Fitting a nanobody to a MarR family regulator

A glycine-rich loop offers a binder exposed backbone but few side chains to grip, and burying that backbone means replacing the hydrogen bonds it made with water. This site on a MarR family transcriptional regulator from Bacteroidota set such a loop beside helices and a strand, mixing polar and greasy surfaces. All structures and effects on binding described here came from computer prediction rather than experiment.

Target sequence: MTPDLLILDYEPAHQPAFRALNHEWIAQYFAIEPIDNKMLDDPEGYILGPGGHIFMASYGGELVGTCALIKEHDGMYELAKMAVSPRAQGLGIGWALGQAILGKARQLGARQVELLSNSRLTPALKLYEKLGFRHVPVPPTPYQRTDVKMVLDL

Starting nanobody: QVQLQESGGGLVQAGGSLRLSCAASGNIFGFGIMGWYRQAPGKEREFVASIIGTNYTLYADSVKGRFTISRDNAKNTVYLQMNSLKPEDTAVYYCAVESGDDFSDDDPEEYWGQGTQVTVSS

In silico complex, binder last:
């Protein structure tokens, strides 16, 4: 019997998992910066309060994935903080989270969803392409880890 | 490789109810997204409902509040409970599975059933 996959709205009790899941891939590929900690330590203040949304994925009762939608301004959102635990990868959980967050973006009236990423994050970039995002020129940025921008028109 | 078999269609009077079932067989890679689409004569196929995982549901505005999608993972089966049916709901209803892999170069796979007729008389 395959364990259930549940897509859950973020709750304050989920904050440790939200942080840990994202900290894991950031620390693997990059250095953790103080700005990373602001969003990961207070997602209610930095993501939900401004009008964004966060999903958690529970697989077999364990929180193994997450994805966030950050509101930029009316009609414009950013997909961010997509993470799936290495022990739960290859099961389509990132695909499920991506589809759920885009469904949420449509419910919120998004006209466009964008994301910022890095060329070294090949599995994530492939996932975003499958979700329908297209590559666009990256604007100048002070963040060295950002060298990819993708957009999806809704 | 994935085969979908719909059942539960039929003729019902307006205001009535029907429950559609779709059993999936074969090798669904990962957690596919299961859903229902419909096509009325002379119209394009349109989205009705989908379910992600076992609990996250999406509905077309035209059916929200009247239709409920659910999934039984153990039976690999998706259901569509259709209440308060209207003549405008008359269509062939198709079950669909869309499957993607987080780490494959392959495009997402899409599988469709043969459809089941729902006819709502006034």
């Amino acid at each position: 019997m395959t364990p259930d996959l549940l897509i859950l709205d973020y709750e304050p009790a989920h904050q440790p998992a939200f942080r840990a899941l994202n900290h894991e891939w950031i620390a693997q590929y990059f250095a953790i910066e103080p700005i990373d900690n602001k969003m990961l330590d207070d997602p209610e203040g930095y993501i939900l309060g401004p009008g964004g949304h966060i999903f958690m994925a529970s697989y077999g009762g364990e929180l193994v994935g997450t994805c966030a939608l950050i509101k930029e301004h009316d009609g414009m959102y950013e997909l961010a903080k997509m993470a799936v635990s290495p022990r739960a990868q290859g099961l389509g959980i990132g695909w499920a989270l991506g589809q759920a967050i885009l469904g949420k973006a449509r419910q919120l009236g998004a006209r466009q969803v964008e994301l910022l990423s890095n060329s070294r994050l090949t599995p994530a970039l492939k996932l975003y392409e499958k979700l329908g995002f297209r590559h666009v020129p990256v604007p100048p940025t002070p963040y060295q880890r950002t060298d990819v921008k993708m957009v999806l028109d809704l | 490789q994935v085969q979908l078999q719909e059942s539960g269609g039929g003729l019902v009077q307006a205001g009535g109810s029907l429950r559609l079932s779709c059993a999936a067989s074969g090798n669904i890679f990962g957690f596919g997204i299961m859903g229902w689409y419909r096509q009325a004569p002379g119209k394009e196929r349109e989205f009705v409902a989908s379910i992600i995982g076992t609990n996250y549901t999406l509905y077309a505005d035209s059916v929200k509040g009247r239709f409920t999608i659910s999934r039984d993972n153990a039976k690999n089966t998706v259901y569509l409970q259709m209440n308060s049916l209207k003549p405008e709901d008359t269509a062939v209803y198709y079950c669909a599975v869309e499957s993607g892999d987080d780490f494959s170069d392959d495009d997402p796979e899409e599988y469709w059933g043969q459809g089941t007729q729902v006819t709502v008389s006034s």

Residues are numbered sequentially along each chain, without an antibody numbering scheme. Mutations always refer to the binder, and the starting design served as the first lead.

Step 1. N55L/D102N/F103Y changed three contacting residues. Asn55 in CDR2 hydrogen-bonded to the backbone of target Ile7. In CDR3, Asp102 bonded to the backbone of target Gly94 and Trp95, and Phe103 lay against target Gln89, Gly90 and Pro123. Predicted affinity was far lower than that of the current lead, which was retained. The variant could not be placed reliably, so its contacts offered no explanation.

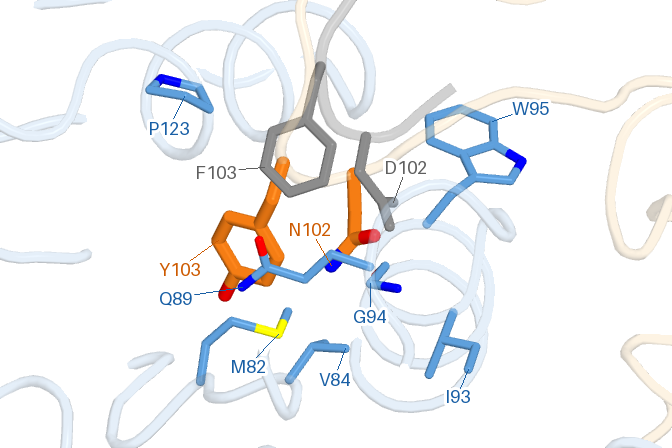
D102N and F103Y near target Gln89, Gly94, Trp95 and Pro123, with old side chains gray, new ones orange and target residues blue. Only one of the repeated predictions is pictured each time, with dashes for its possible hydrogen bonds; the description keeps to bonds found in a majority of the models.

Step 2. G32W/S99Y put aromatic rings in CDR1 and CDR3, where neither old residue had a steady target contact. Modelled binding improved, and this variant became the current lead. Trp32 settled among target Leu5, Tyr59, Gly92 and Ala96 and hydrogen-bonded to the Leu91 backbone, whereas Tyr99 only grazed the target. Filling a hydrophobic hollow with tryptophan probably contributed, although neither mutation was tested alone.

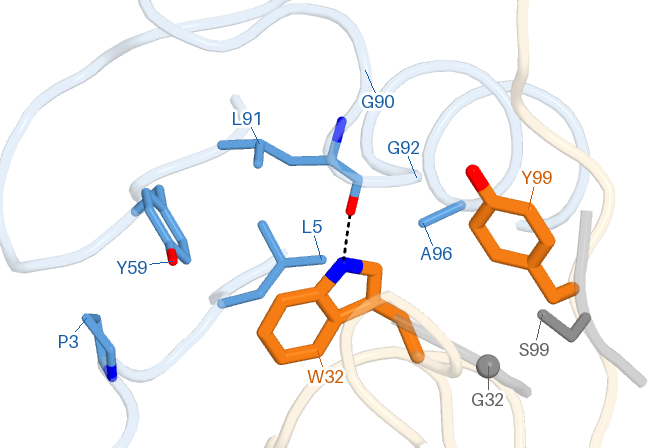
G32W and S99Y beside target Leu5, Tyr59, Gly90, Leu91, Gly92 and Ala96.

Step 3. I33V/T54V shortened Ile33 in CDR1, which touched target Trp95 and Gln99, and removed the hydroxyl from Thr54 in CDR2, which touched target Asp4 and bonded to the Leu5 backbone. Computed binding was stronger than that of the current lead, and both mutations were kept. Val33 held the same partners. Val54 preserved the backbone pairing with target Leu5 and added contact with Leu6, plausibly because valine suits both strand geometry and a greasy neighbor.

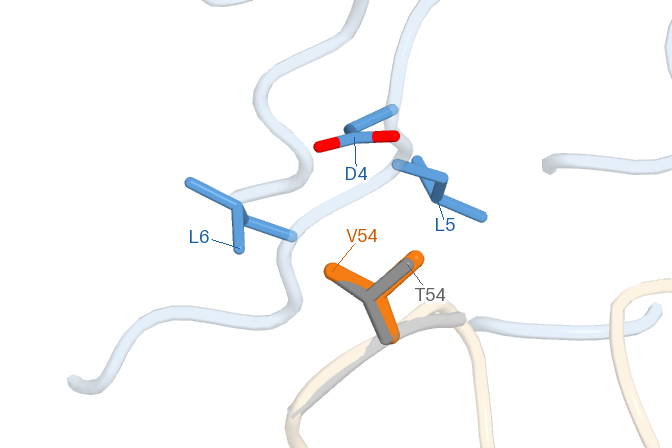
T54V alongside target Asp4, Leu5 and Leu6.

Step 4. E98Q/D102N/P108Y altered CDR3. Glu98 skimmed target Trp95 and Gln99, Asp102 bonded to the target backbone from Gly90 to Gly94, and Pro108 rested on target Trp95 and Lys130. With these mutations the binder was predicted to bind more tightly, making it the current lead. Gln98 hydrogen-bonded to target Trp95, Tyr108 took over proline's partners, and Asn102 moved to target Val84. Binder Tyr99 and Gly100 gained bonds to the backbone of target Gly90 and Trp95, respectively. The gain may have come from the loop reseating as a whole.

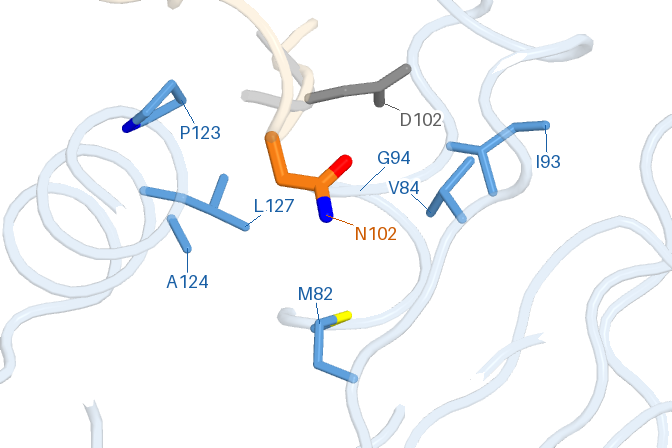
D102N amid target Met82, Val84, Ile93, Gly94 and Leu127.

Step 5. V54L/Y108P lengthened Val54, which touched target Asp4 and Leu6, and replaced the tyrosine lying on target Trp95 and Lys130. Predicted affinity was lower, so the current lead stood. Both new residues kept the same partners, leaving the loss unexplained by contacts, though proline offers less surface than tyrosine.

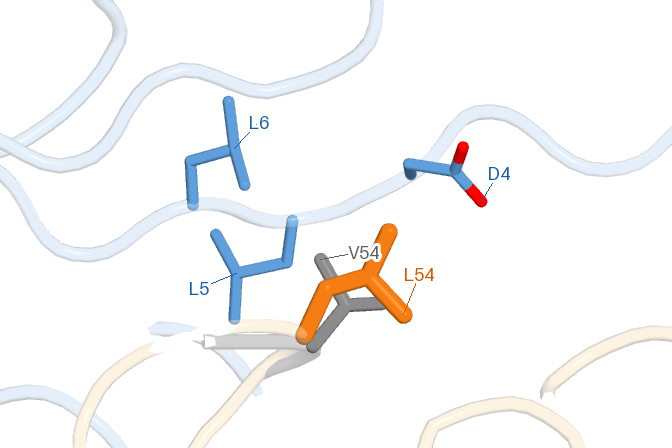
V54L next to target Asp4, Leu5 and Leu6.

Step 6. G30R/N55W/Y108L replaced Gly30 in CDR1, which brushed target Leu91 and Gly92, Asn55, which touched target Leu6 and bonded to Ile7, and Tyr108, on target Trp95 and Lys130. Modelled binding deteriorated, and the variant was dropped. Arg30 bonded to the backbone of target Gly90, and Trp55 kept the Ile7 bond while reaching target Leu8. Leu108, however, lost target Lys130, which may have outweighed those additions.

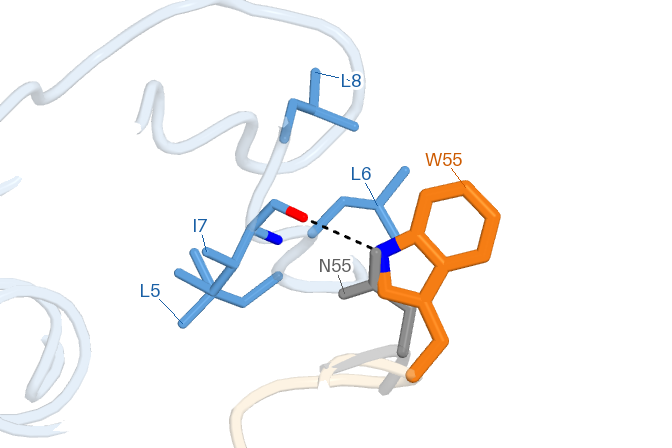
N55W along target Leu5, Leu6, Ile7 and Leu8.

Step 7. Q98E/Y99R introduced opposite charges at Gln98, bonded to target Trp95, and Tyr99, which lay on target Gly90 and Gly92. Computed binding was on par with the current lead, which stayed in place. Glu98 still bonded to target Trp95, and Arg99 to the Gly90 backbone. Preserving those hydrogen bonds apparently mattered more than which side chains supplied them.

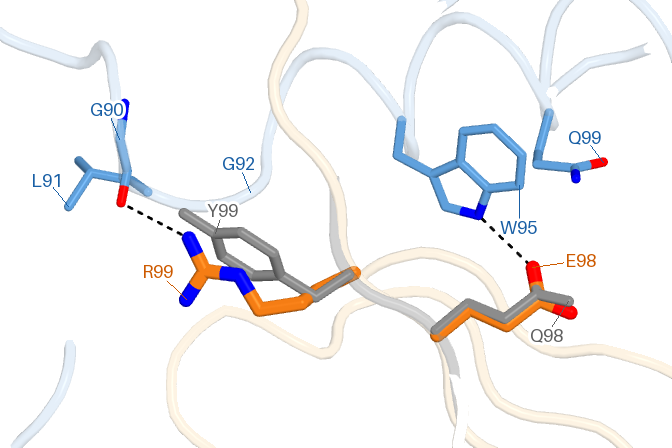
Q98E and Y99R near target Gly90, Gly92, Trp95 and Gln99.

Step 8. W32M/D101M/D105M placed methionine at three sites. Trp32 touched target Asp4, Leu5 and Gly92 and bonded to Leu91. In CDR3, Asp101 bonded to the backbone of target Gly90 and Leu91, while Asp105 skimmed target Thr122, Pro123 and Lys126. The binder was predicted to bind far more loosely, and the mutations were discarded. Met32 occupied the hollow without the hydrogen bond, and the other methionines found no steady partner. Lost bonds to the target loop were a likely cost.

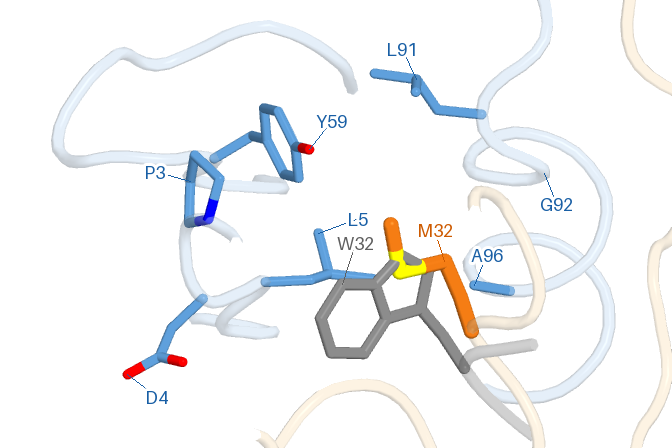
W32M among target Asp4, Leu5, Tyr59, Leu91 and Gly92.

Step 9. W32Y/L58E put a smaller ring in the hollow beside target Leu5 and charged Leu58 in CDR2, which rested on target Gly103. Predicted affinity was far lower, leaving the current lead unchanged. Tyr32 touched only target Leu5, and binder Asp101 lost its bond to target Leu91. Glu58 formed a salt bridge with target Arg106, but exposed ion pairs often repay little of the cost of lost packing.

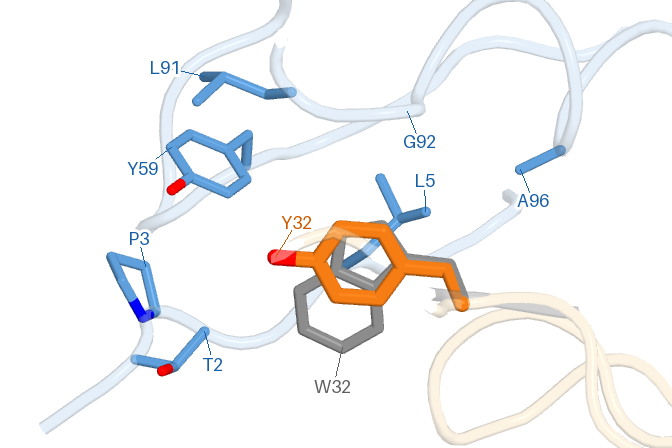
W32Y facing target Leu5, Tyr59, Leu91 and Gly92.

Step 10. V33P/Q98I/N102D changed Val33, on target Trp95, Ala96 and Gln99, Gln98, bonded to target Trp95, and Asn102, on target Val84. Modelled binding deteriorated sharply, and the variant was set aside. Asp102 bonded to the backbone of target Gly94 and Trp95, and Ile98 bonded to Trp95 through its own backbone. Pro33 kept only target Trp95, while neighboring Trp32 lost target Asp4, Leu5 and Leu91, suggesting that proline distorted CDR1.

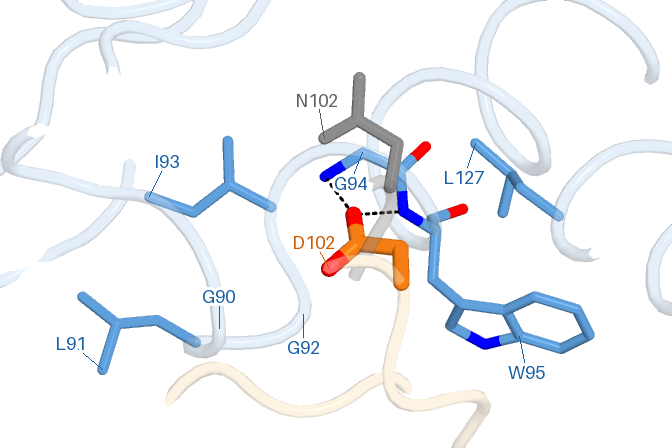
N102D by target Gly92, Ile93, Gly94 and Trp95.

Step 11. W32G/Y108D removed the rings lying against target Leu5 and Gly92 and against target Trp95 and Lys130. Computed binding was weaker than that of the current lead, which was kept. Neither replacement held a steady contact, and the binder shifted. Its Phe31 picked up target Leu5, Tyr59 and Leu91, perhaps partly compensating for the missing tryptophan.

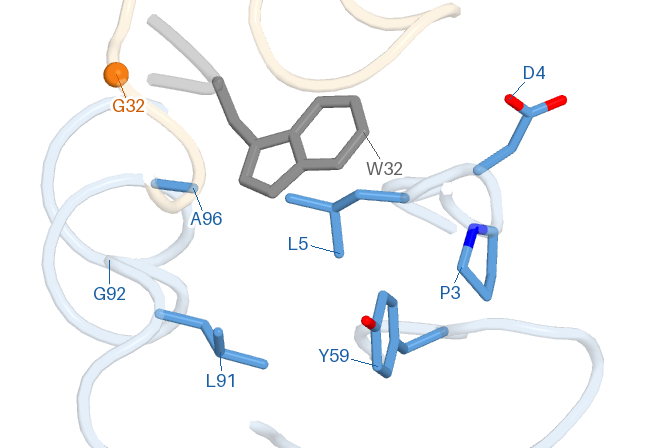
W32G opposite target Leu5, Tyr59, Leu91 and Gly92.

Step 12. Y99R/Y108P replaced the tyrosines contacting target Gly90 and Gly92 and target Trp95 and Lys130. The binder was expected to bind more loosely, so neither mutation was adopted. Pro108 kept both partners, but Arg99 lacked the bond to target Gly90, and binder Asp101 lost target Leu91. Since Arg99 was tolerated in step 7, Tyr108 may have helped hold CDR3 in position.

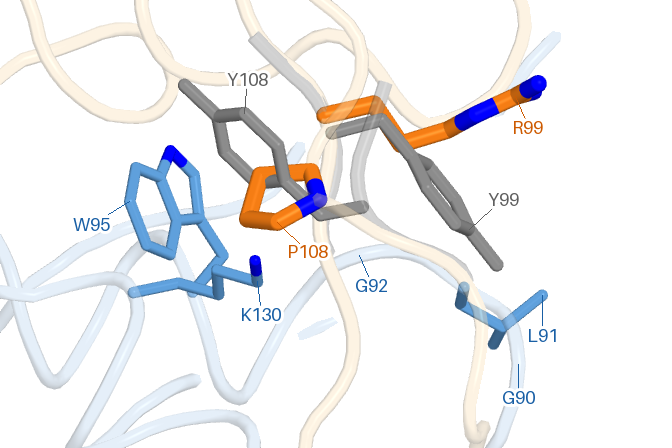
Y99R and Y108P around target Gly90, Gly92, Trp95 and Lys130.

Step 13. G53R/L58I/S104L altered Gly53 in CDR2, which grazed target Leu5, Leu58, on target Gly103, and Ser104 in CDR3, which grazed target Pro123. Predicted affinity was far lower, and the current lead remained. No dependable binding arrangement emerged. Arginine might have crowded the strand pairing, but there were no contacts to confirm this.

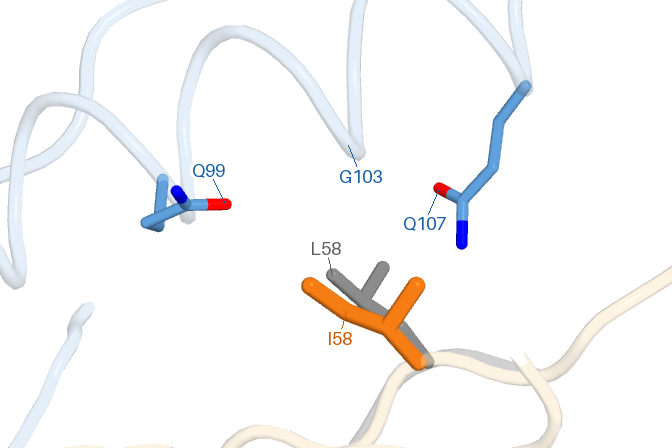
L58I, laid onto the current lead's pose, near target Gln99, Gly103 and Gln107.

Step 14. G30S/Y56D/N102T changed Gly30, near target Leu91, Tyr56 in CDR2, against target Ile7, Phe55 and Ala100, and Asn102, on target Val84. Modelled binding deteriorated greatly, and the variant was rejected. Ser30 touched target Leu91, Thr102 moved to target Leu127, and Asp56 retained only target Ile7. Trading a ring for a charge on a hydrophobic patch was probably costly.

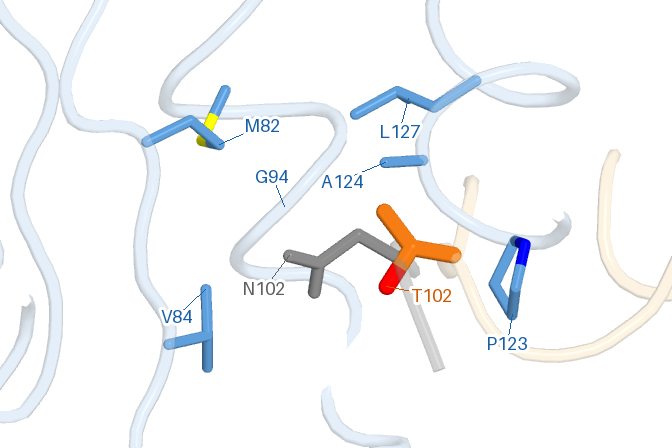
N102T near target Met82, Val84, Ala124 and Leu127.

Step 15. N55L/G100S replaced Asn55 and Gly100, which bonded to the backbone of target Ile7 and Trp95, respectively. Computed binding was weaker than that of the current lead, which carried on. Leu55 touched target Leu6, and Ser100 touched target Trp95 and bonded to Lys130. Both original bonds vanished, as did that of binder Gln98 to target Trp95, so the exchange was probably a poor one.

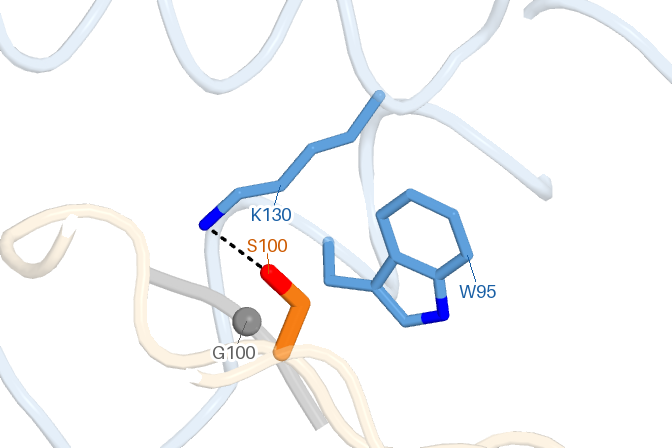
G100S beside target Trp95 and Lys130.

Step 16. Y99E/G100D/Y108N changed Tyr99, bonded to target Gly90, and Gly100 and Tyr108, both engaging target Trp95. The binder was predicted to bind more loosely, and the variant was dropped. Glu99 had no steady contact, Asp100 touched target Trp95 without the backbone bond, and Asn108 kept only target Lys130. Binder Gln98 and Asp101 also lost their hydrogen bonds, perhaps because the clustered acids unsettled CDR3.

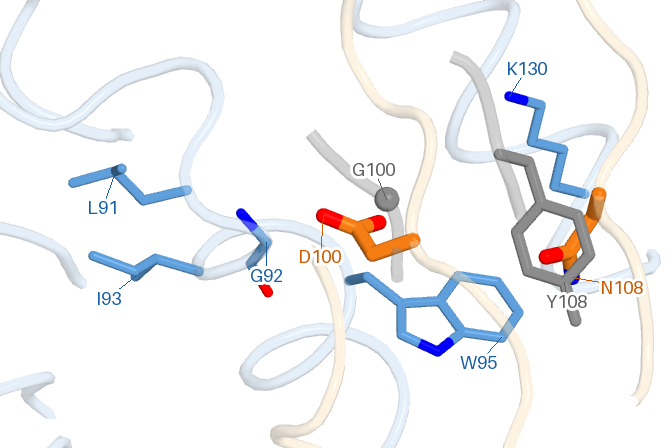
G100D and Y108N near target Gly92, Trp95 and Lys130.

Step 17. V33I/S104Y enlarged Val33, on target Trp95, Ala96 and Gln99, and Ser104, at the edge of target Pro123. Predicted affinity was lower, so the current lead was retained. Tyr104 reached target Gly90, but Ile33 lost target Ala96, and binder Gly100 lost its bond to target Trp95. The added bulk may have displaced CDR3.

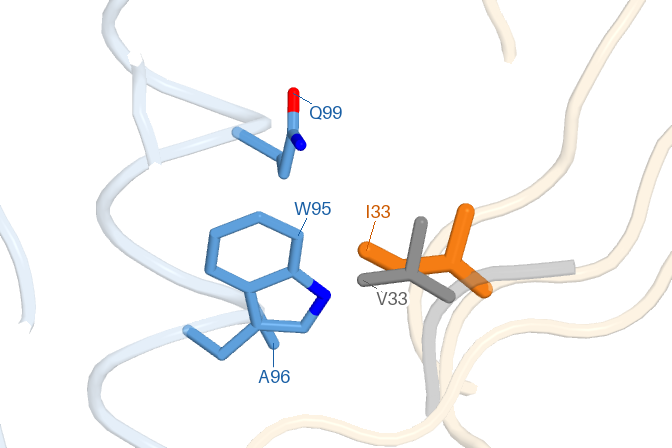
V33I against target Trp95, Ala96 and Gln99.

Step 18. W32G/V54S/Y99R replaced Trp32, beside target Leu5, Val54, on target Asp4 and Leu6, and Tyr99, on target Gly90 and Gly92. Modelled binding deteriorated, and the mutations were not kept. Gly32 and Arg99 made only glancing contacts, while Ser54 kept just the backbone pairing with target Leu5. Reduced hydrophobic burial was the likely cause.

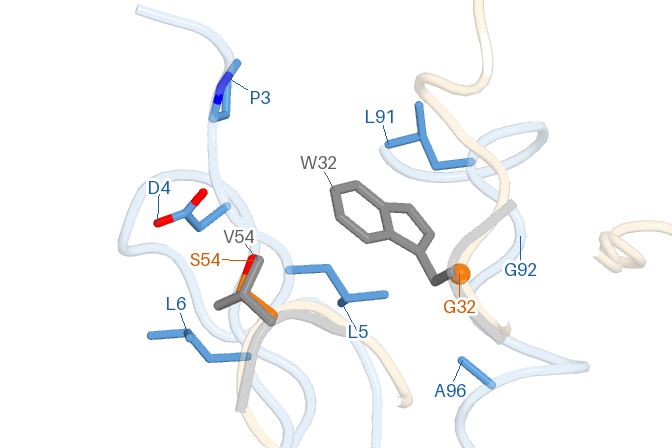
W32G and V54S near target Asp4, Leu5, Leu6 and Leu91.

The best design was the lead from step 4, carrying G32W/I33V/T54V/E98Q/S99Y/D102N/P108Y. It was predicted to bind far more strongly than the starting nanobody, with a confidently modelled interface.

Final nanobody: QVQLQESGGGLVQAGGSLRLSCAASGNIFGFWVMGWYRQAPGKEREFVASIIGVNYTLYADSVKGRFTISRDNAKNTVYLQMNSLKPEDTAVYYCAVQYGDNFSDDDYEEYWGQGTQVTVSS

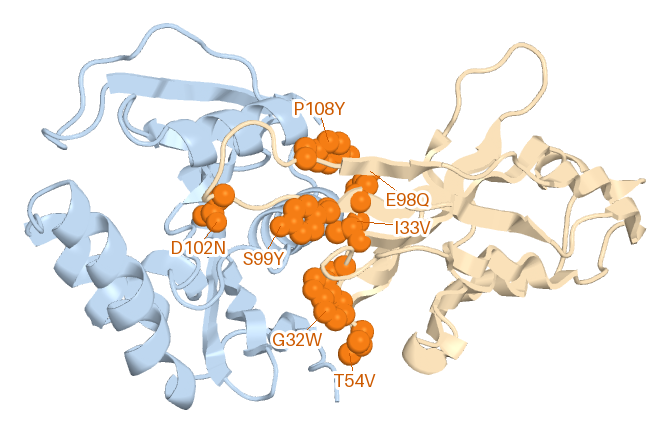
The final complex, with the target pale blue, the binder pale orange and side chains that differ from the start as orange spheres.

Because mutations came in groups, preferences at single positions remain inferences. The predictions favored tryptophan at binder position 32, filling the hollow by target Leu5 and bonding to Leu91, with a compact valine at 33. In CDR2 they favored Val54 and Asn55 along the target's Leu5 to Ile7 strand, Tyr56 on the hydrophobic patch at target Phe55, and Leu58 over target Gly103.

In CDR3, the predictions favored hydrogen-bonding side chains at 98, 99 and 101 to meet target Trp95 and the Gly90 and Leu91 backbone, glycine at 100, and tyrosine at 108 across target Trp95 and Lys130. They disfavored variants that shrank the rings at 32, 56 or 108, put proline at 33, or gave up bonds to the target backbone for greasy bulk or exposed charge.